How does a binder grip a surface where greasy side chains lie among charged and polar ones? It must cover the hydrophobic patches while giving partners to the polar groups it buries. That is the problem posed by this largely helical site on a DUF3077 domain-containing protein from Salinicola.

The target sequence: MSQNITQPSIITLMRAADFEQISLVTTTRTFSICMNHNSAIAFGLEAAISRAVDAGECDGNTLQQMHAGAQLLAERLRQQARDMEELTGTLAALQSKARSHE

The starting binder, a nanobody: DVQLVESGGGSVQAGGSLRLSCAASGKSLSGYTVGWFRQAPGKEREGVAAGNDFGGDPYYADSVKGRFTVSLDNAENTVYLQMNSLKPEDTALYYCAARQSLFFISLSPEKYDYWGQGTQVTVSS

Modelled complex:
Amino acid sequence: MSQNITQPSIITLMRAADFEQISLVTTTRTFSICMNHNSAIAFGLEAAISRAVDAGECDGNTLQQMHAGAQLLAERLRQQARDMEELTGTLAALQSKARSHE
Amino acid sequence: DVQLVESGGGSVQAGGSLRLSCAASGKSLSGYTVGWFRQAPGKEREGVAAGNDFGGDPYYADSVKGRFTVSLDNAENTVYLQMNSLKPEDTALYYCAARQSLFFISLSPEKYDYWGQGTQVTVSS
């Protein structure tokens, strides 16, 4: 049962990713920036809803803006999940490739 | 779905500068990663730089770091490649390409779905 029990080091995976021209540092930093943008959209949406609740009214212009914000947030989260799935699959492939060279 | 047209290529002396443009139509580049690629005669196409609409740092090939800068203008739906301190080895046909991605940034050409026709850059010694 000695098959596939060895994991390549993070340094080995980073070198393999560089060879495949994927910057893990840039990708993870951009993920963080993306999450901050999502948070900003969510806070803006919550603030708009809170003002409407406090006023007891919401005009159509404000409702359209809240709907657009919610749509944007949903679309971004969905795409971000797909990006993460692709990155995970790519890293798994690089991990397998790095093992065959060690 | 998205059409890309490069412009701004030309001839320049070593040490000079050029600015390439990649104008997109059909869809907004918001939600896309845009990459710049180049192919010199007899060589394989290689990634130069890639970025997205998040305002995060673009990813650059080692050979161009510090000399090239990618930027995106969402209002004009256009990506730029500012090329400074040009060298004869930068001579190539430059392409822009796009893929639908928010944070997974790659300089691998096979990851990109939409391609422009290319613009020629020639750097004389």

Every structure here is predicted, and every outcome is inferred from those predictions without any measurement. Numbering runs sequentially along each chain, with no antibody scheme. Each mutant carries substitutions in the binder and is compared with the working design, the best so far.

At the outset, the binder's CDR3 lays L102, F103 and F104 against the target's helices, while R99 and S101 meet the target's acidic E86 and D83. CDR2 lies alongside.

Problem: Do R99->P and S101->D in CDR3 reduce predicted binding?

Solution: Yes, sharply, and no reliable pose emerges. R99 forms a salt bridge with target E86, and S101 hydrogen-bonds to target D83. Proline removes the positive charge and aspartate brings a negative one toward an acid, so either could be responsible.

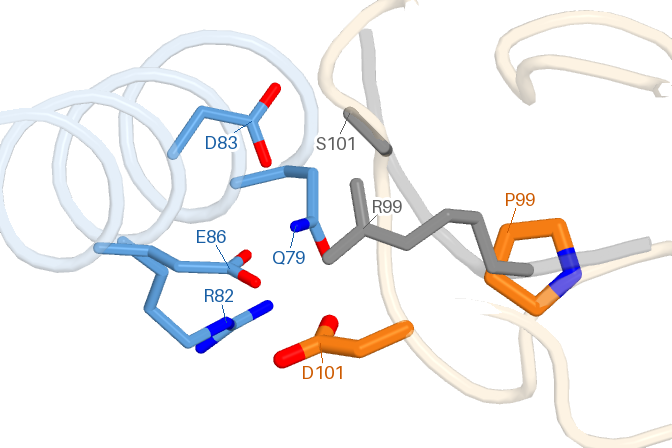
S101->D and R99->P, overlaid on the earlier pose near target D83 and E86, with old side chains gray, new ones orange and target residues blue. Throughout, dashed lines are the polar contacts of just the one model drawn; the discussion ignores those that don't recur across predictions.

Problem: With R99->N and L102->G, is the binder predicted to become less sticky?

Solution: Yes, far less, with no dependable placement. Asparagine cannot supply the salt bridge, and glycine gives up leucine's packing against target R76, Q79 and Q80. The two effects cannot be separated.

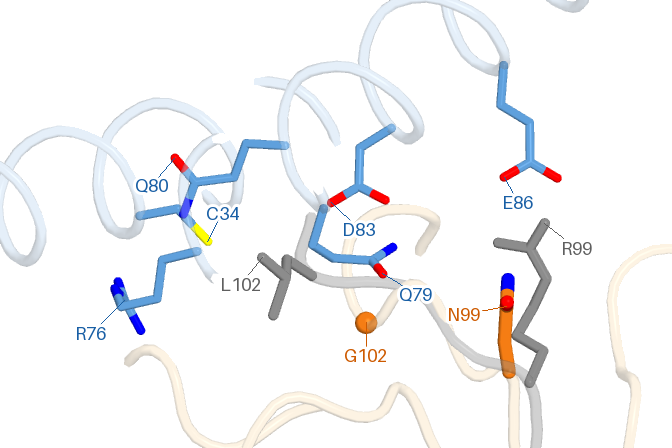
L102->G and R99->N near target R76, Q79, Q80 and E86.

Problem: Does R99->Y alone reduce the binder's predicted affinity?

Solution: Yes, affinity seems to fall steeply, and the pose becomes uncertain. This mutant isolates position 99. A neutral ring cannot balance the charge of target E86, which suggests that arginine's salt bridge helps anchor the loop.

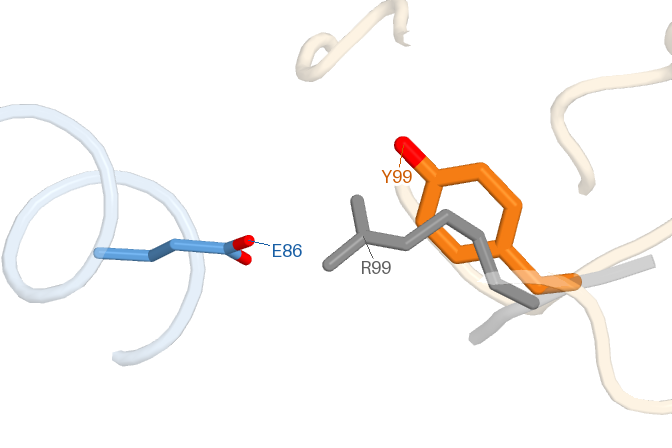
R99->Y beside target E86.

Problem: Do F54->P and G56->V in CDR2, with I105->V in CDR3, help, hurt or make no difference?

Solution: They are about neutral in the prediction. Position 54 loses its packing on target C34, H37 and R76, while V56 gains packing on target R29 and I33. V105 keeps its backbone hydrogen bond to target T27 and leans on T26 instead of T30. Gains may offset losses, and the working design stands.

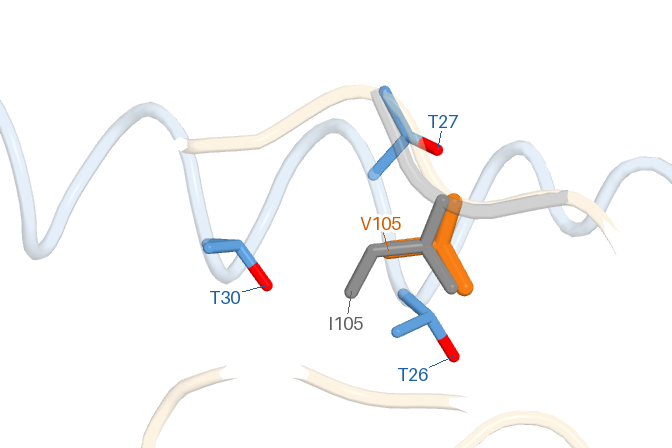
I105->V near target T26, T27 and T30.

Problem: Do F54->H, R99->K and S101->I reduce computed affinity?

Solution: Yes, greatly, leaving no trustworthy pose. Lysine keeps the charge but lacks arginine's reach and forked tip, isoleucine cannot donate serine's hydrogen bond to target D83, and histidine makes position 54 more polar. With these changes combined, we cannot tell whether lysine alone would serve.

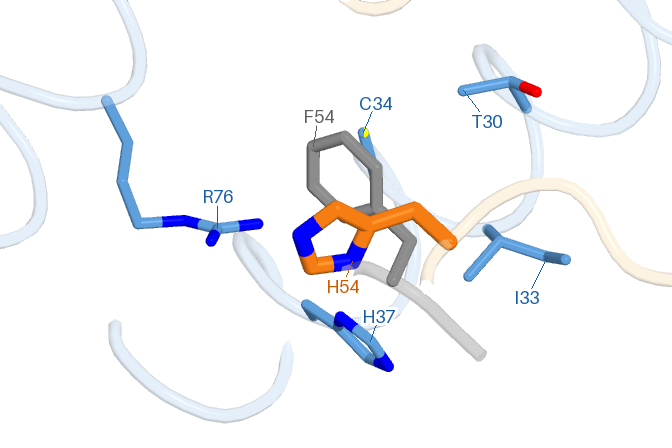
F54->H near target C34, H37 and R76.

Problem: Do F54->W, G56->P and L102->V reduce predicted binding?

Solution: Yes, by a wide margin, and the binder finds no convincing position. Tryptophan may crowd target C34 and H37, proline may strain CDR2, and valine may fall short of leucine's packing against target Q80. None is tested separately.

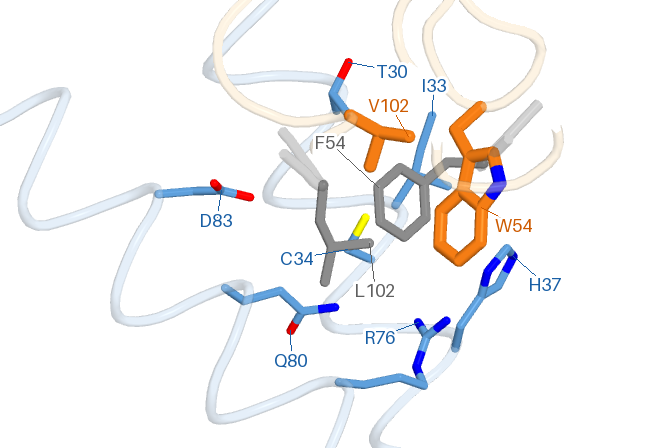
F54->W and L102->V near target C34, H37, R76 and Q80.

Problem: Does L107->F in CDR3 leave the modelled binder less sticky?

Solution: No, it is about equally sticky. Both residues pack on Q21 in the target's loop and share a backbone-to-backbone hydrogen bond with it, so a ring apparently does leucine's job. The working design keeps L107.

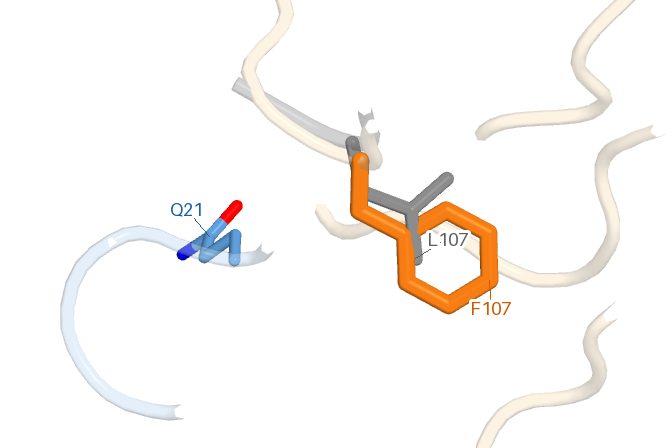
L107->F beside target Q21.

Problem: Does L107->K reduce predicted affinity?

Solution: Yes, affinity seems to decrease, and the pose is unreliable. Lysine could make the same backbone bond, so its side chain is the likely difficulty. Although target E20 is nearby, packing on Q21 appears to suit an uncharged residue better.

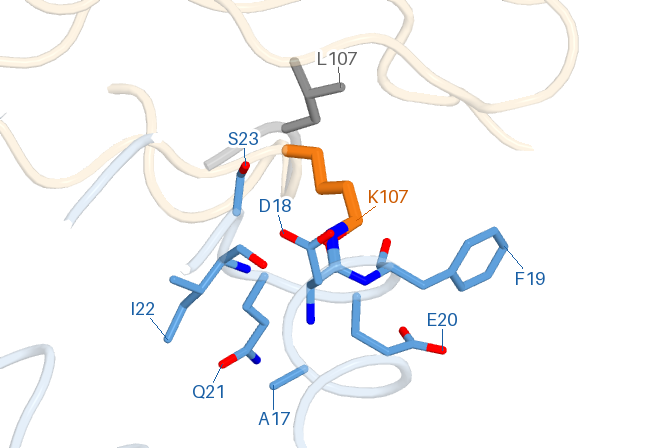
L107->K near target E20, Q21 and I22.

Problem: How should we rate G56->E with Y59->H in CDR2: helpful, harmful or neutral?

Solution: Helpful, by prediction, and this becomes the working design. E56 packs on target I33, which glycine only grazes, and binder D57 adds packing on target R29. H59 retains target S23 and T26 but lets go of Q21 and I22. The added packing may explain the gain, though neither substitution is isolated.

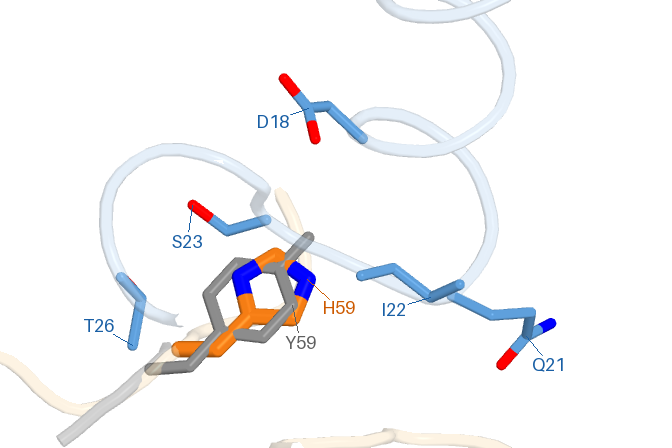
Y59->H near target Q21, I22, S23 and T26.

Problem: Do G31->E in CDR1, with S106->T and L107->Y in CDR3, reduce computed affinity?

Solution: No, they raise it, and all are carried forward. Y107 packs on target Q21 and keeps the backbone bond, T106 only brushes that loop, and E31 makes no lasting contact. Binder I105 gains a backbone hydrogen bond with target S23, and binder F103 reaches target C34, though some packing elsewhere is lost. CDR3 may be better seated, but the credit belongs to the set.

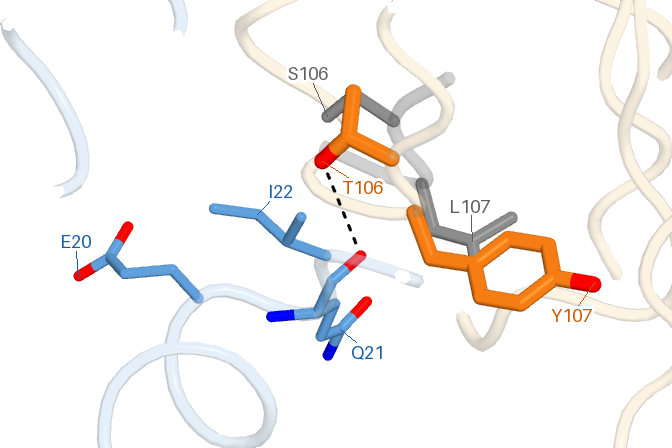
S106->T and L107->Y near target E20, Q21 and I22.

Problem: Does H59->L reduce predicted binding?

Solution: Yes, it does. Leucine packs on target I22 and S23 but leaves T26, and binder I105 loses its backbone bond with S23. Extra packing by binder F54 does not compensate. A ring with a polar group seems better suited to this serine and threonine surface, so H59 stays.

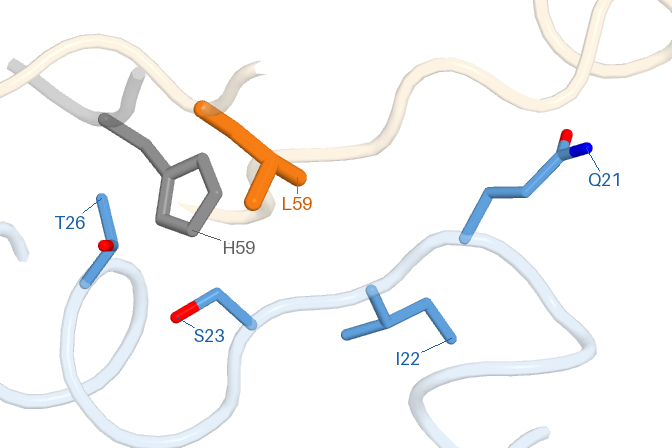
H59->L near target I22, S23 and T26.

Problem: With I105->Y, is the binder expected to be less sticky?

Solution: Yes, much less. Tyrosine packs on target T26 and T30, but isoleucine's backbone hydrogen bonds to target S23 and T27 disappear. Since the smaller valine keeps the T27 bond in an earlier mutant, the bulky ring probably pushes the backbone out of position.

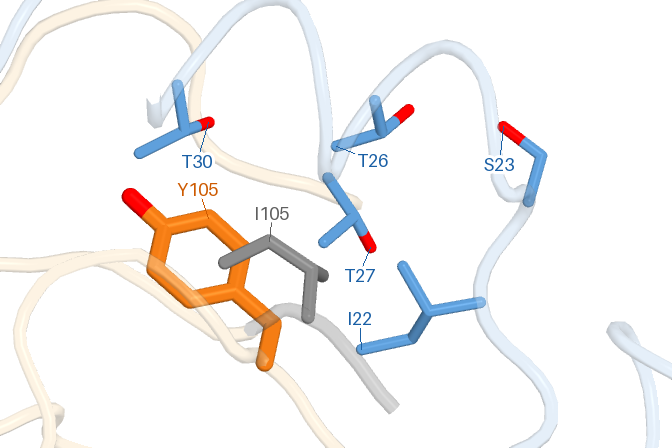
I105->Y near target S23, T26, T27 and T30.

Problem: Does H59->Y reduce the binder's predicted affinity?

Solution: No, affinity seems to increase, and the restored tyrosine joins the working design. Y59 packs on target S23 and makes a backbone hydrogen bond with T26. Binder D57 and F103 gain backbone bonds with target T26 and T27, respectively, although binder S108 loses its bond to target E20. The larger polar ring may help align these contacts. The result also hints that the earlier CDR2 gain owes more to E56 than to histidine.

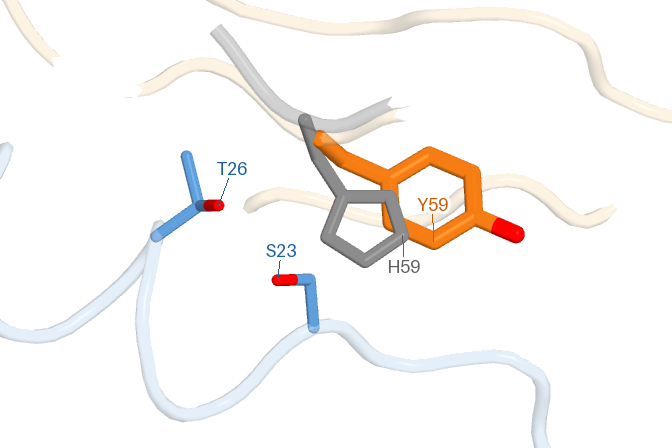
H59->Y beside target S23 and T26.

Problem: Are Y59->Q, R99->N and F103->Q together helpful, harmful or neutral?

Solution: Very harmful in the prediction, with no credible pose. They remove the ring beside target S23, the salt bridge to target E86, and the phenyl group packed among target T30, F31, C34 and M84. Polar glutamine is a poor match for that greasy patch, but any of these losses could matter.

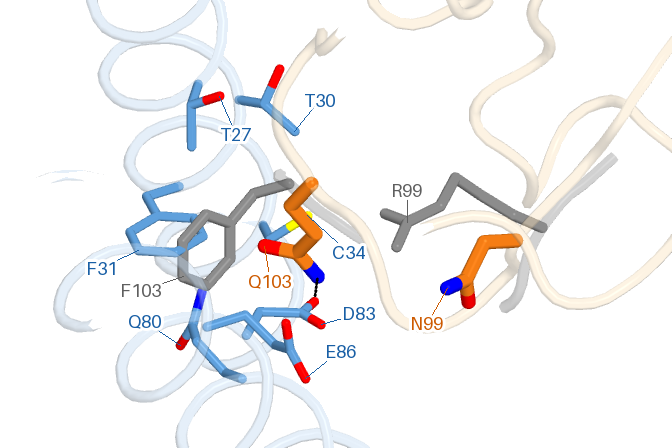
F103->Q and R99->N near target F31, C34, D83 and E86.

Problem: Does D53->N in CDR2 reduce computed affinity?

Solution: No, it leaves it roughly as it is. Aspartate only skims target I33 and asparagine has no consistent contact, so this charge seems to matter little. The working design keeps D53.

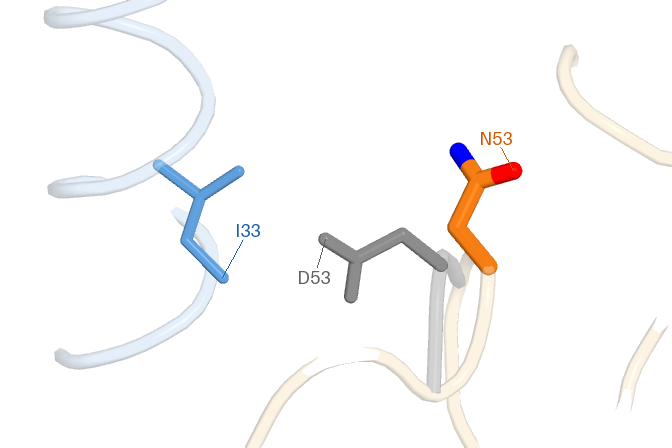
D53->N near target I33.

Problem: Do P58->R in CDR2, with I105->S and T106->K in CDR3, reduce predicted binding?

Solution: Yes, severely, and no pose can be trusted. Serine gives up isoleucine's packing on target T26 and T27, while lysine may disturb the hydrogen bond from position 106 to the backbone of target Q21. Replacing P58, which lies lightly against T26, may loosen CDR2. Their shares are unknown.

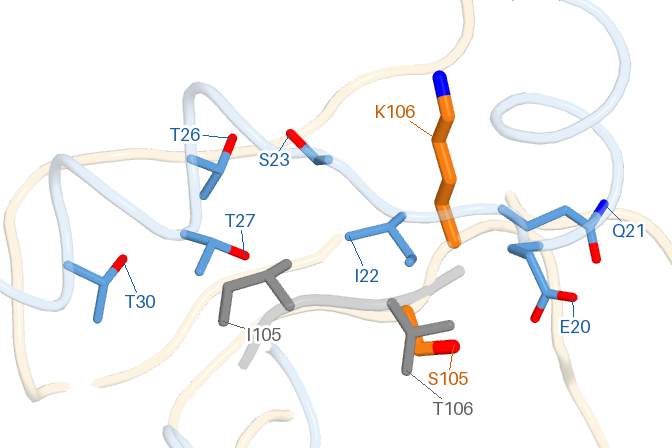
I105->S and T106->K, overlaid on the earlier pose near target Q21, S23, T26 and T27.

The best design overall carries G31->E, G56->E, S106->T and L107->Y, with tyrosine back at 59. Its predicted binding is far better than the starting binder's, although its modelled interface is only moderately confident.

The final sequence: DVQLVESGGGSVQAGGSLRLSCAASGKSLSEYTVGWFRQAPGKEREGVAAGNDFGEDPYYADSVKGRFTVSLDNAENTVYLQMNSLKPEDTALYYCAARQSLFFITYSPEKYDYWGQGTQVTVSS

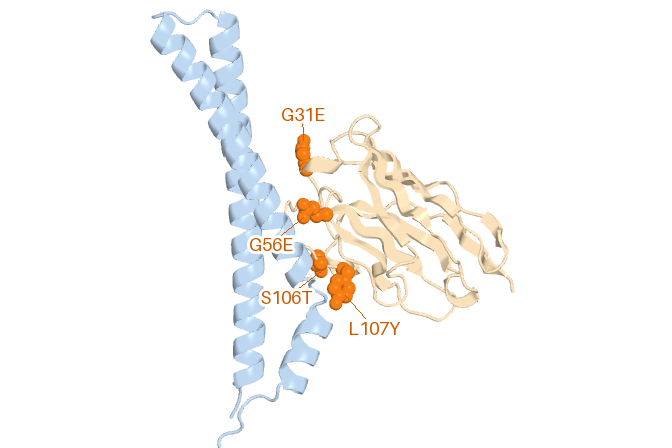
The whole final complex, with the target pale blue, the binder pale orange and side chains that differ from the start as orange spheres.

What, then, does this target want? The predictions favor a CDR3 that answers its acids and covers its hydrophobic surface. Binder R99 pairs with target E86, and the small, polar S101 bonds to target D83. Binder L102 packs along target R76, Q79 and Q80, F103 covers the patch around target F31 and M84, and F104 meets target I22 and L87. Of these positions, only 99 is tested alone.

Along the target's loop, the predictions favor a compact, branched residue at binder position 105, which preserves backbone hydrogen bonds, and an uncharged packing residue at 107. In CDR2, they favor tyrosine at 59 over histidine, and histidine over leucine. D57 pairs with target R29, and a side chain at 56 that reaches target I33 appears useful.

The predictions argue against giving up arginine at 99, adding a bulky ring at 105 or placing lysine at 107. They also give reason to be wary of shrinking L102 or making F103 polar, though that evidence comes only from combined substitutions.